Side-chain replacements in a nanobody against a YdhG-like protein

The target was a YdhG-like domain-containing protein from Bifidobacterium, possibly a single domain of it: MGGEPWGSGEDDAAGWRFAVSDTVRLREQCGRAKPERIPIGLEQHMAKFANVEEYLDSIADGRHRAEFKELLDWVHATWPQLVCEVKWNQPMFMDHGTFIIGFTALTNHVTVGSEPRAFEHAMPLIEQQHLKRGKKTFQIPYGRSDAWKVLEQIIEFTIADKRDVQTFWDQRRPEC

The starting binder was a nanobody of 112 residues: EVQLVESGGGLVQAGGSLRLSCVASGIIPSDSALAWYRQPPGNERDWVATIKLDLTGYADSVKGRFTVSRDNAKNTLYLQMNSLEPEDTATYYCWDIKTKIWGQGTLVTVSS

A model of the two together, with the target as the first chain:
């Protein structure tokens, strides 16, 4: 699902609101796609962070900042082709310019954003790991790096699933 | 059981070069991600570089100065470090994602 594909209404931070408030046009196999576009009134939100280092520096709790950095480092180490940039005030990983996975560091957890296909694929493991979730996001509390296995499933699936996608968001229609 | 042993650390002047090696004592799949991390004194462990098949990745702080490579016949991972700076001072570790094994570390000290 394109536009802002995750977490509408379920994200806790103001920074994620713009990542999840947009809509995308979608055609479903068995029904009409929801009409979707980026609202014209959301074209301007001031970027808070120029890069990932500034984002990390904004995390007040030093232990949480270190764990969040460890998470980003782990993604880089595991999938060296991924590029991380701050987009809509949150770290997002991309492969050949297409979105793979995004992270927001909140007070007590990391919120993970993914697109609908990847989120649906990982849902059984998200539930098995007892992680809180919204419509398109889920939360990993600090201290739960054992749950990073969910991230492996999402990232591996998404890299393969979007191998030929050239747009930032997945704008492909569901199979109909 | 796989064991990873790092070597090649030492004292070097700023601007110098070192080559680190990480030898595995068991079979590491060729498609496994093999990474270098480093831990500066009193700090957390930071990712440095990864090699997976023909793909390589580098932390911004070392890009252009460090090169990761592997020799599958020797079961060895390398890190060539050029233009070393005092902030590169750290204990360097190798890591294999599939086996989740860390090496023991090798200390690099870069003096000004």
């Amino acid at each position: 699902m394109g536009g802002e594909p995750w977490g509408s209404g379920e994200d806790d931070a103001a920074g994620w609101r713009f990542a999840v408030s947009d809509t995308v046009r979608l055609r479903e196999q068995c029904g009409r796609a929801k009409p979707e576009r980026i609202p014209i009134g959301l074209e301007q939100h001031m970027a808070k962070f120029a890069n990932v280092e500034e984002y990390l520096d904004s995390i007040a709790d030093g232990r949480h900042r270190a764990e969040f950095k460890e998470l980003l480092d782990w993604v880089h180490a595991t999938w060296p082709q991924l590029v991380c940039e701050v987009k809509w005030n949150q770290p997002m990983f991309m492969d050949h310019g297409t979105f793979i996975i995004g992270f927001t560091a909140l007070t007590n957890h990391v919120t993970v954003g993914s697109e609908p296909r990847a989120f649906e694929h990982a849902m059984p493991l998200i539930e098995q790991q007892h992680l809180k979730r919204g419509k398109k996001t889920f939360q990993i509390p600090y201290g739960r790096s054992d749950a990073w296995k969910v991230l492996e499933q999402i990232i591996e699936f998404t890299i393969a699933d979007k191998r030929d996608v050239q747009t930032f968001w997945d704008q492909r229609r569901p199979e109909c | 059981e796989v064991q990873l042993v790092e070597s090649g650390g030492g004292l070097v002047q700023a601007g110098g070069s070192l080559r680190l090696s990480c030898v595995a004592s068991g079979i590491i799949p060729s498609d496994s991600a093999l990474a270098w991390y480093r831990q500066p004194p009193g700090n957390e462990r930071d990712w440095v570089a990864t090699i997976k098949l023909d793909l390589t990745g580098y932390a911004d702080s070392v890009k252009g100065r460090f090169t990761v490579s592997r020799d599958n016949a020797k079961n060895t991972l390398y890190l060539q470090m050029n233009s070393l700076e005092p902030e590169d001072t750290a204990t360097y570790y190798c890591w294999d994602i599939k086996t989740k094994i860390w090496g023991q570390g090798t200390l690099v000290t870069v003096s000004s």

The site comprised a helical stretch of the target from Ala66 to Thr78, the loop from Trp79 to Gln81, and the helical residues Glu152 and Glu156. Both chains are numbered sequentially, without an antibody numbering scheme. All structures and binding effects described here were computed, not observed.

In the starting model, the binder's framework lay along the helical stretch. Its Glu44 touched target Ala66, its Tyr37 touched Ala77, and its Asp46 formed a salt bridge with Lys69 while lying near the like charge of Asp73. Binder Trp47 made a backbone hydrogen bond to Asp73 and rested against Asp73, His76 and Ala77. CDR2 met the target loop, with binder Lys52 on Pro80, and CDR3 reached Thr78. Each step made one replacement in the current lead, meaning the best design up to that point, and was judged against it.

The first step put isoleucine in place of binder Leu55, a CDR2 residue that lay against target Gln81. The variant was predicted to bind better and became the current lead. Ile55 kept the contact with Gln81 and also reached Pro80. Isoleucine has the same size as leucine but branches nearer the backbone, which probably brought nonpolar surface against the proline ring.

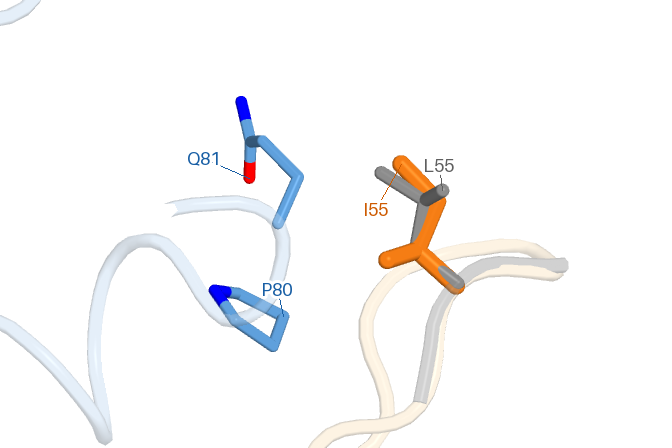
Isoleucine in place of Leu55 beside target Pro80 and Gln81, with the old side chain gray, the new one orange and target residues blue. The close-ups each come from a single predicted structure, whose polar contacts are dashed; the text counts only contacts that most of the models share.

Next came lysine in place of Ile97, which packed from the binder's CDR3 against target Thr78. Predicted binding improved, and this replacement was carried forward with Ile55. Lys97 still touched Thr78 and added a salt bridge to target Glu152, while binder Trp95 gained a contact with target Trp74. Lysine seemed to suit the position because its hydrocarbon stem could preserve the packing while its charged tip reached an acidic neighbour.

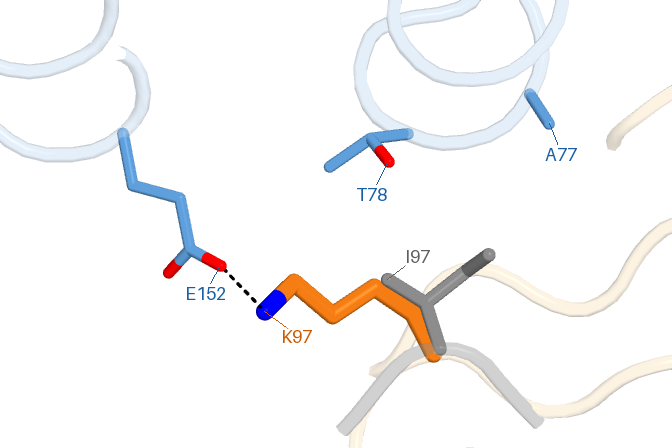
Lysine in place of Ile97, with target Ala77, Thr78 and Glu152.

The third step placed phenylalanine at binder Gly57, a CDR2 residue that only grazed target Pro80. This design was predicted to bind far worse, and the lead was retained. No reliable bound arrangement emerged. A plausible reading was that the ring had no room beside the target loop, although glycine might also have allowed a backbone shape that CDR2 needed.

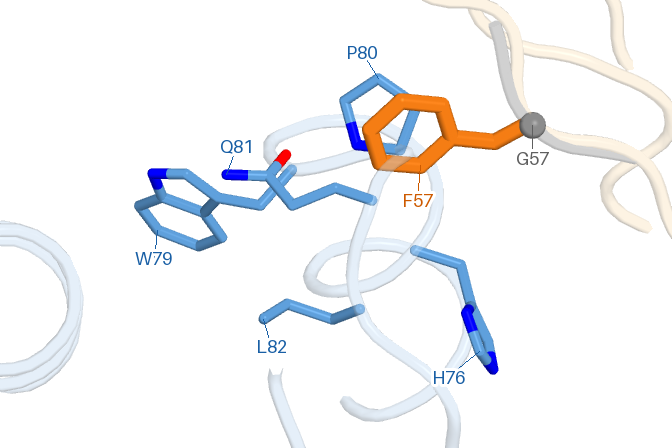
Phenylalanine in place of Gly57, overlaid on the earlier pose near target His76 and Trp79 to Leu82.

Valine was then tried in place of Thr50, also in CDR2. The threonine hydrogen-bonded to the backbone of target Ala77 and packed against Ala77 and Pro80. Predicted binding fell steeply, and the variant could not be placed on the target with confidence. Valine has nearly the shape of threonine but carries a methyl instead of the hydroxyl, so the lost hydrogen bond was the likeliest cause.

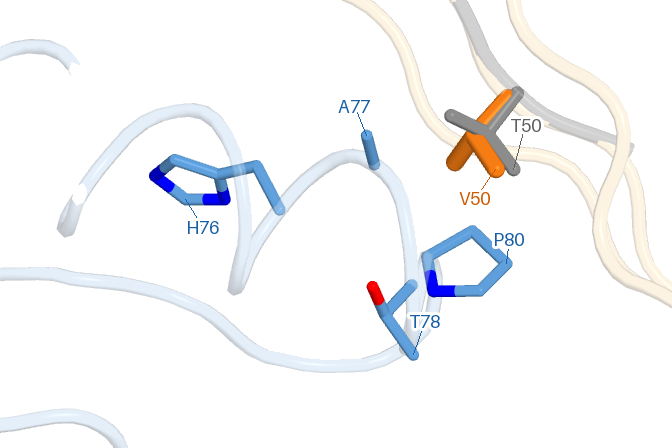
Valine in place of Thr50, overlaid on the earlier pose with target His76, Ala77, Thr78 and Pro80.

The fifth step put tyrosine in place of the same Thr50, with its bond to the Ala77 backbone. It too was predicted to bind much worse, and its position on the target was uncertain. Tyrosine has a hydroxyl, but at the far end of a large ring, where it presumably could not serve the same partner.

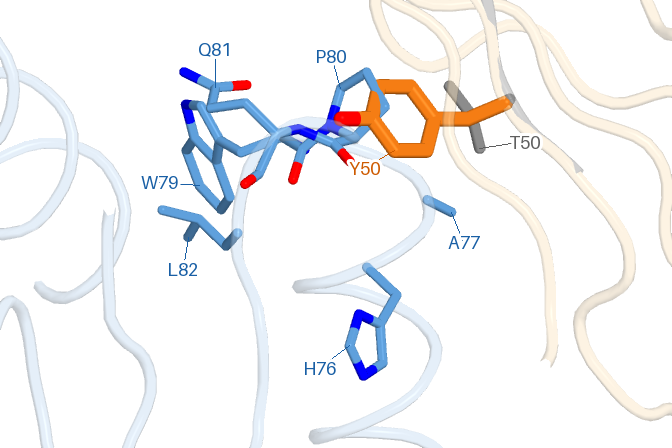
Tyrosine in place of Thr50, overlaid on the earlier pose with target His76, Ala77 and Trp79 to Leu82.

Tyrosine was also tested in place of binder Ile55, which rested on target Pro80 and Gln81. The prediction was for far worse binding, with no well-defined complex. The aromatic ring may have been too large for a spot that had accommodated leucine and isoleucine.

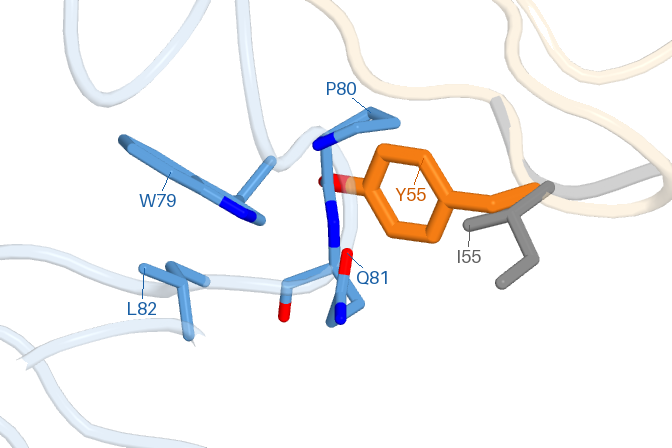
Tyrosine in place of Ile55, overlaid on the earlier pose beside target Trp79 to Leu82.

The seventh step introduced isoleucine at Thr50, the binder residue lying against target Ala77 and Pro80. Binding was again predicted to be much worse, and no dependable pose was found. Extra nonpolar surface did not appear to make up for the hydroxyl. Taken together, the three replacements suggested a need for a small side chain with a hydrogen-bonding group close to its backbone.

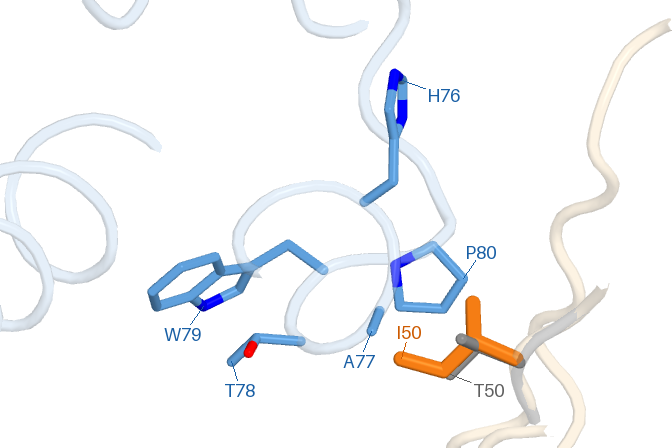
Isoleucine in place of Thr50, overlaid on the earlier pose with target His76 to Pro80.

Valine in place of Ile55 shortened the binder side chain that touched target Pro80 and Gln81. The variant was predicted to bind about as well, and isoleucine stayed in the lead. Val55 preserved both contacts, which suggested that the branch near the backbone, common to both residues, mattered more than isoleucine's additional carbon.

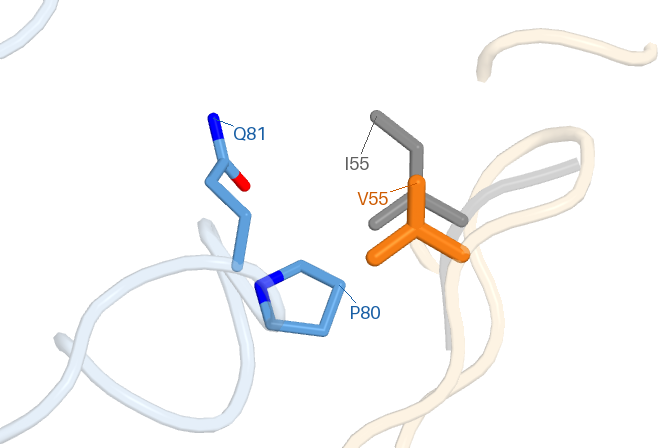
Valine in place of Ile55, with target Pro80 and Gln81.

The ninth step put serine in place of Pro29, a residue of the binder's CDR1 with no persistent target contact. Predicted binding was essentially unchanged, and the replacement was not kept. Serine also stayed clear of the target, and the rigidity of proline seemed dispensable here.

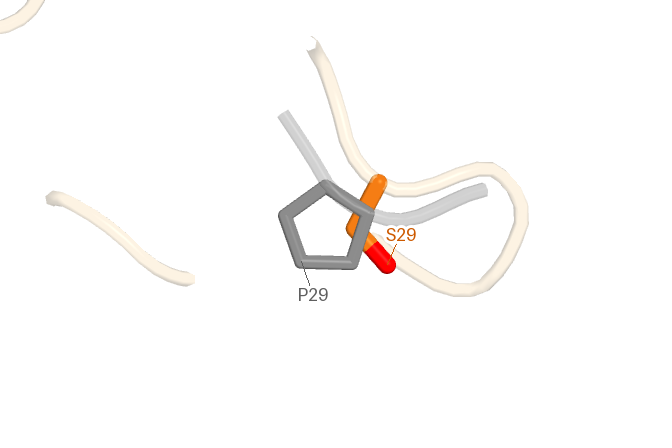
Serine in place of Pro29, with no target residue near enough to be drawn.

Asparagine was next put in place of Thr99, in CDR3, which likewise had no persistent contact with the target. This variant was predicted to bind far worse and could not be confidently positioned. The contacts did not explain the result. One possibility was that threonine helped to shape the loop carrying Trp95 and Lys97.

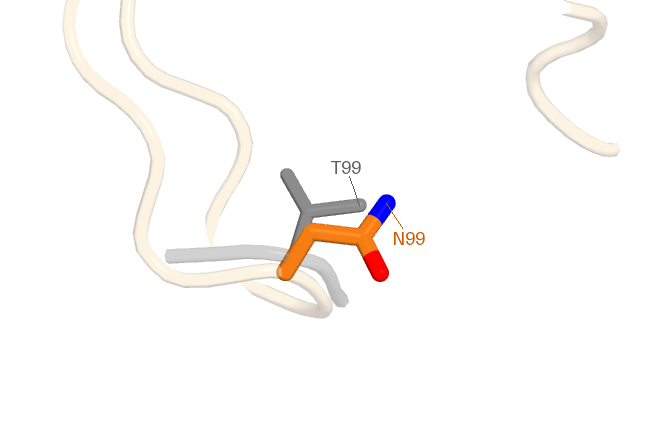
Asparagine in place of Thr99, overlaid on the earlier pose, with no target residue near enough to be drawn.

The eleventh step tried leucine in place of Gly57, at the edge of target Pro80. A large loss of binding was predicted, and the model settled on no convincing complex. Leucine is smaller and more flexible than phenylalanine, so the difficulty apparently extended beyond aromatic rings.

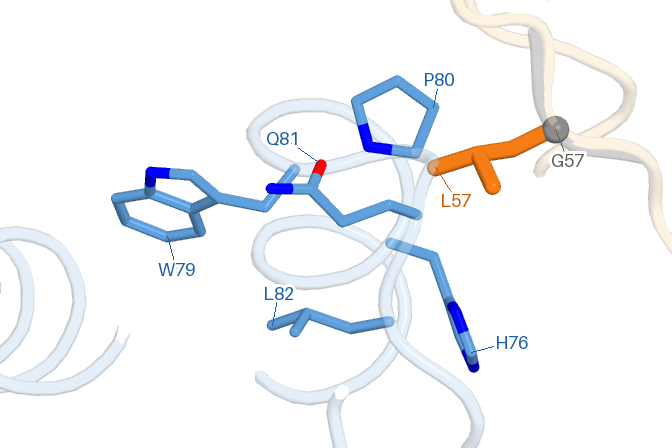
Leucine in place of Gly57, overlaid on the earlier pose near target His76 and Trp79 to Leu82.

Valine then replaced binder Ala35, a CDR1 residue in only marginal contact with target Ala77. The design was predicted to bind much worse. Val35 did pack against Ala77, but binder Ala33 lost its contact with target Thr78, and binder Trp95 lost those with Trp74 and Ala77. The added methyl groups probably acted as a wedge, gaining a local contact while holding neighbouring residues off the helix.

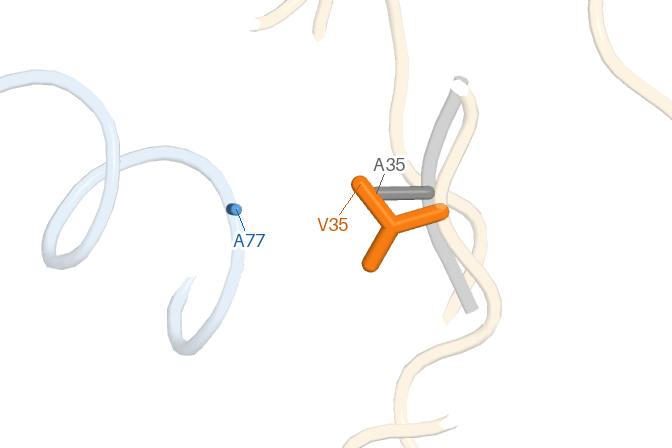
Valine in place of Ala35, with target Ala77.

The thirteenth step put isoleucine in place of Trp95, the CDR3 residue lying against target Trp74 and Ala77. Computed binding was far worse, and the bound arrangement was left unresolved. Although hydrophobic, isoleucine probably could not span the surface covered by the broad indole ring.

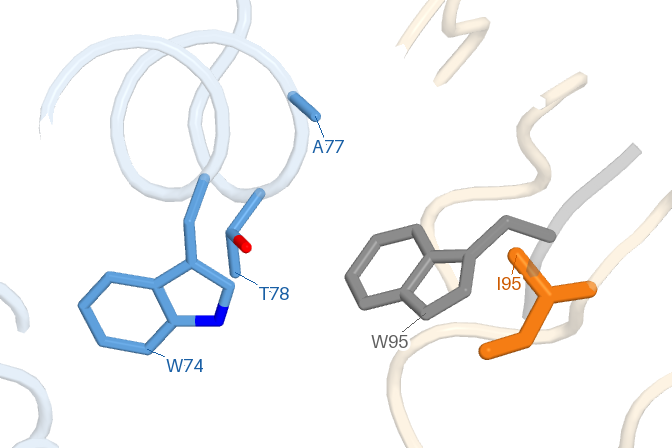
Isoleucine in place of Trp95, with target Trp74, Ala77 and Thr78.

Arginine was tried in place of Gly57, again where the binder brushed target Pro80. It was predicted to bind much worse, with no trustworthy placement. Aromatic, aliphatic and charged side chains had thus fared alike, pointing to limited space or a backbone requirement more than to any particular chemistry.

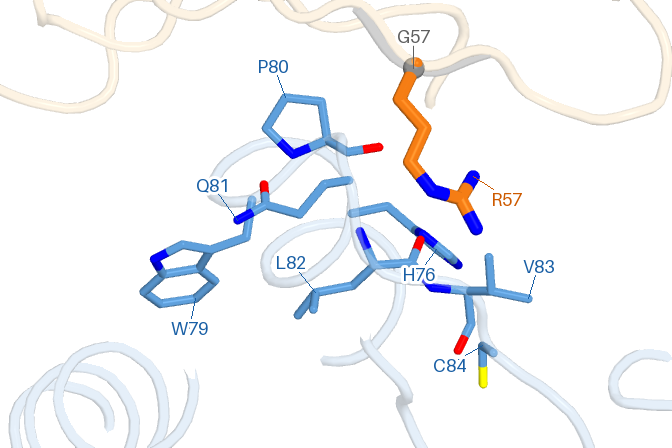
Arginine in place of Gly57, overlaid on the earlier pose near target His76 and Trp79 to Cys84.

The fifteenth step put proline in place of Ile55, against target Pro80 and Gln81. Predicted binding dropped sharply, and no credible complex was obtained. Since the similarly sized valine had been tolerated, the likely cause was proline's restriction of the backbone and lack of an amide hydrogen, which could have distorted CDR2.

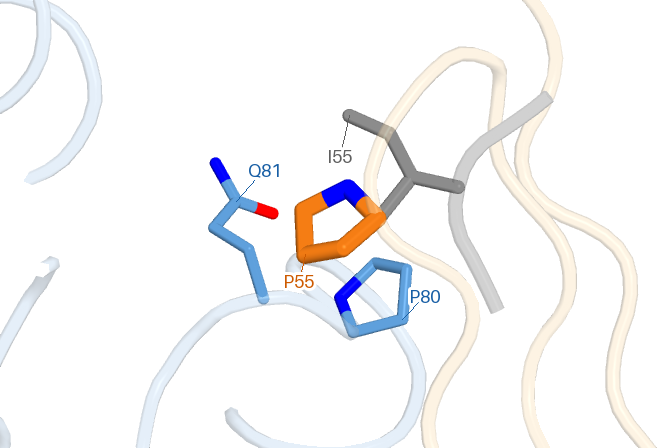
Proline in place of Ile55, overlaid on the earlier pose with target Pro80 and Gln81.

The best design overall was therefore the one from the second step, with isoleucine in place of Leu55 and lysine in place of Ile97. It had a confidently modelled interface and was predicted to bind far better than the starting nanobody.

Its sequence was: EVQLVESGGGLVQAGGSLRLSCVASGIIPSDSALAWYRQPPGNERDWVATIKLDITGYADSVKGRFTVSRDNAKNTLYLQMNSLEPEDTATYYCWDKKTKIWGQGTLVTVSS

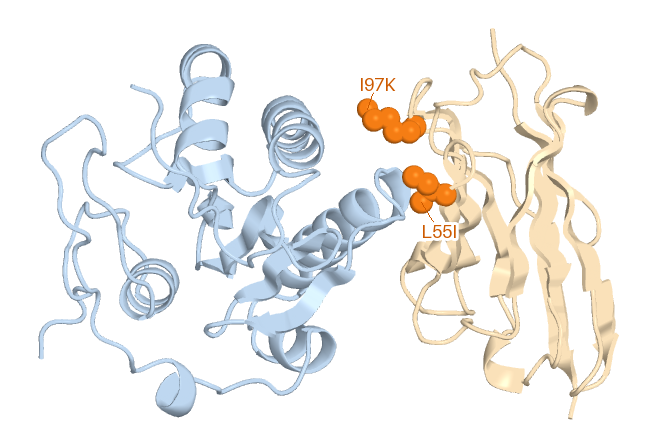
The whole final complex, with the target pale blue, the binder pale orange and the side chains that differ from the start as orange spheres.

The predictions favored a close fit around target Ala77 and Pro80. On the binder, this meant threonine at position 50 to bond with the Ala77 backbone, a compact branched residue such as isoleucine or valine at 55, tryptophan at 95 against Trp74 and Ala77, and lysine at 97 to reach Glu152. Binder Ala33, Tyr37, Glu44, Asp46, Trp47 and Lys52 supplied the remaining contacts but were never varied. The predictions disfavored added bulk at Ala35 or Gly57, nonpolar or aromatic replacements of Thr50, tyrosine or proline at 55, isoleucine at 95, and asparagine at 99, even though Thr99 made no lasting contact with the target.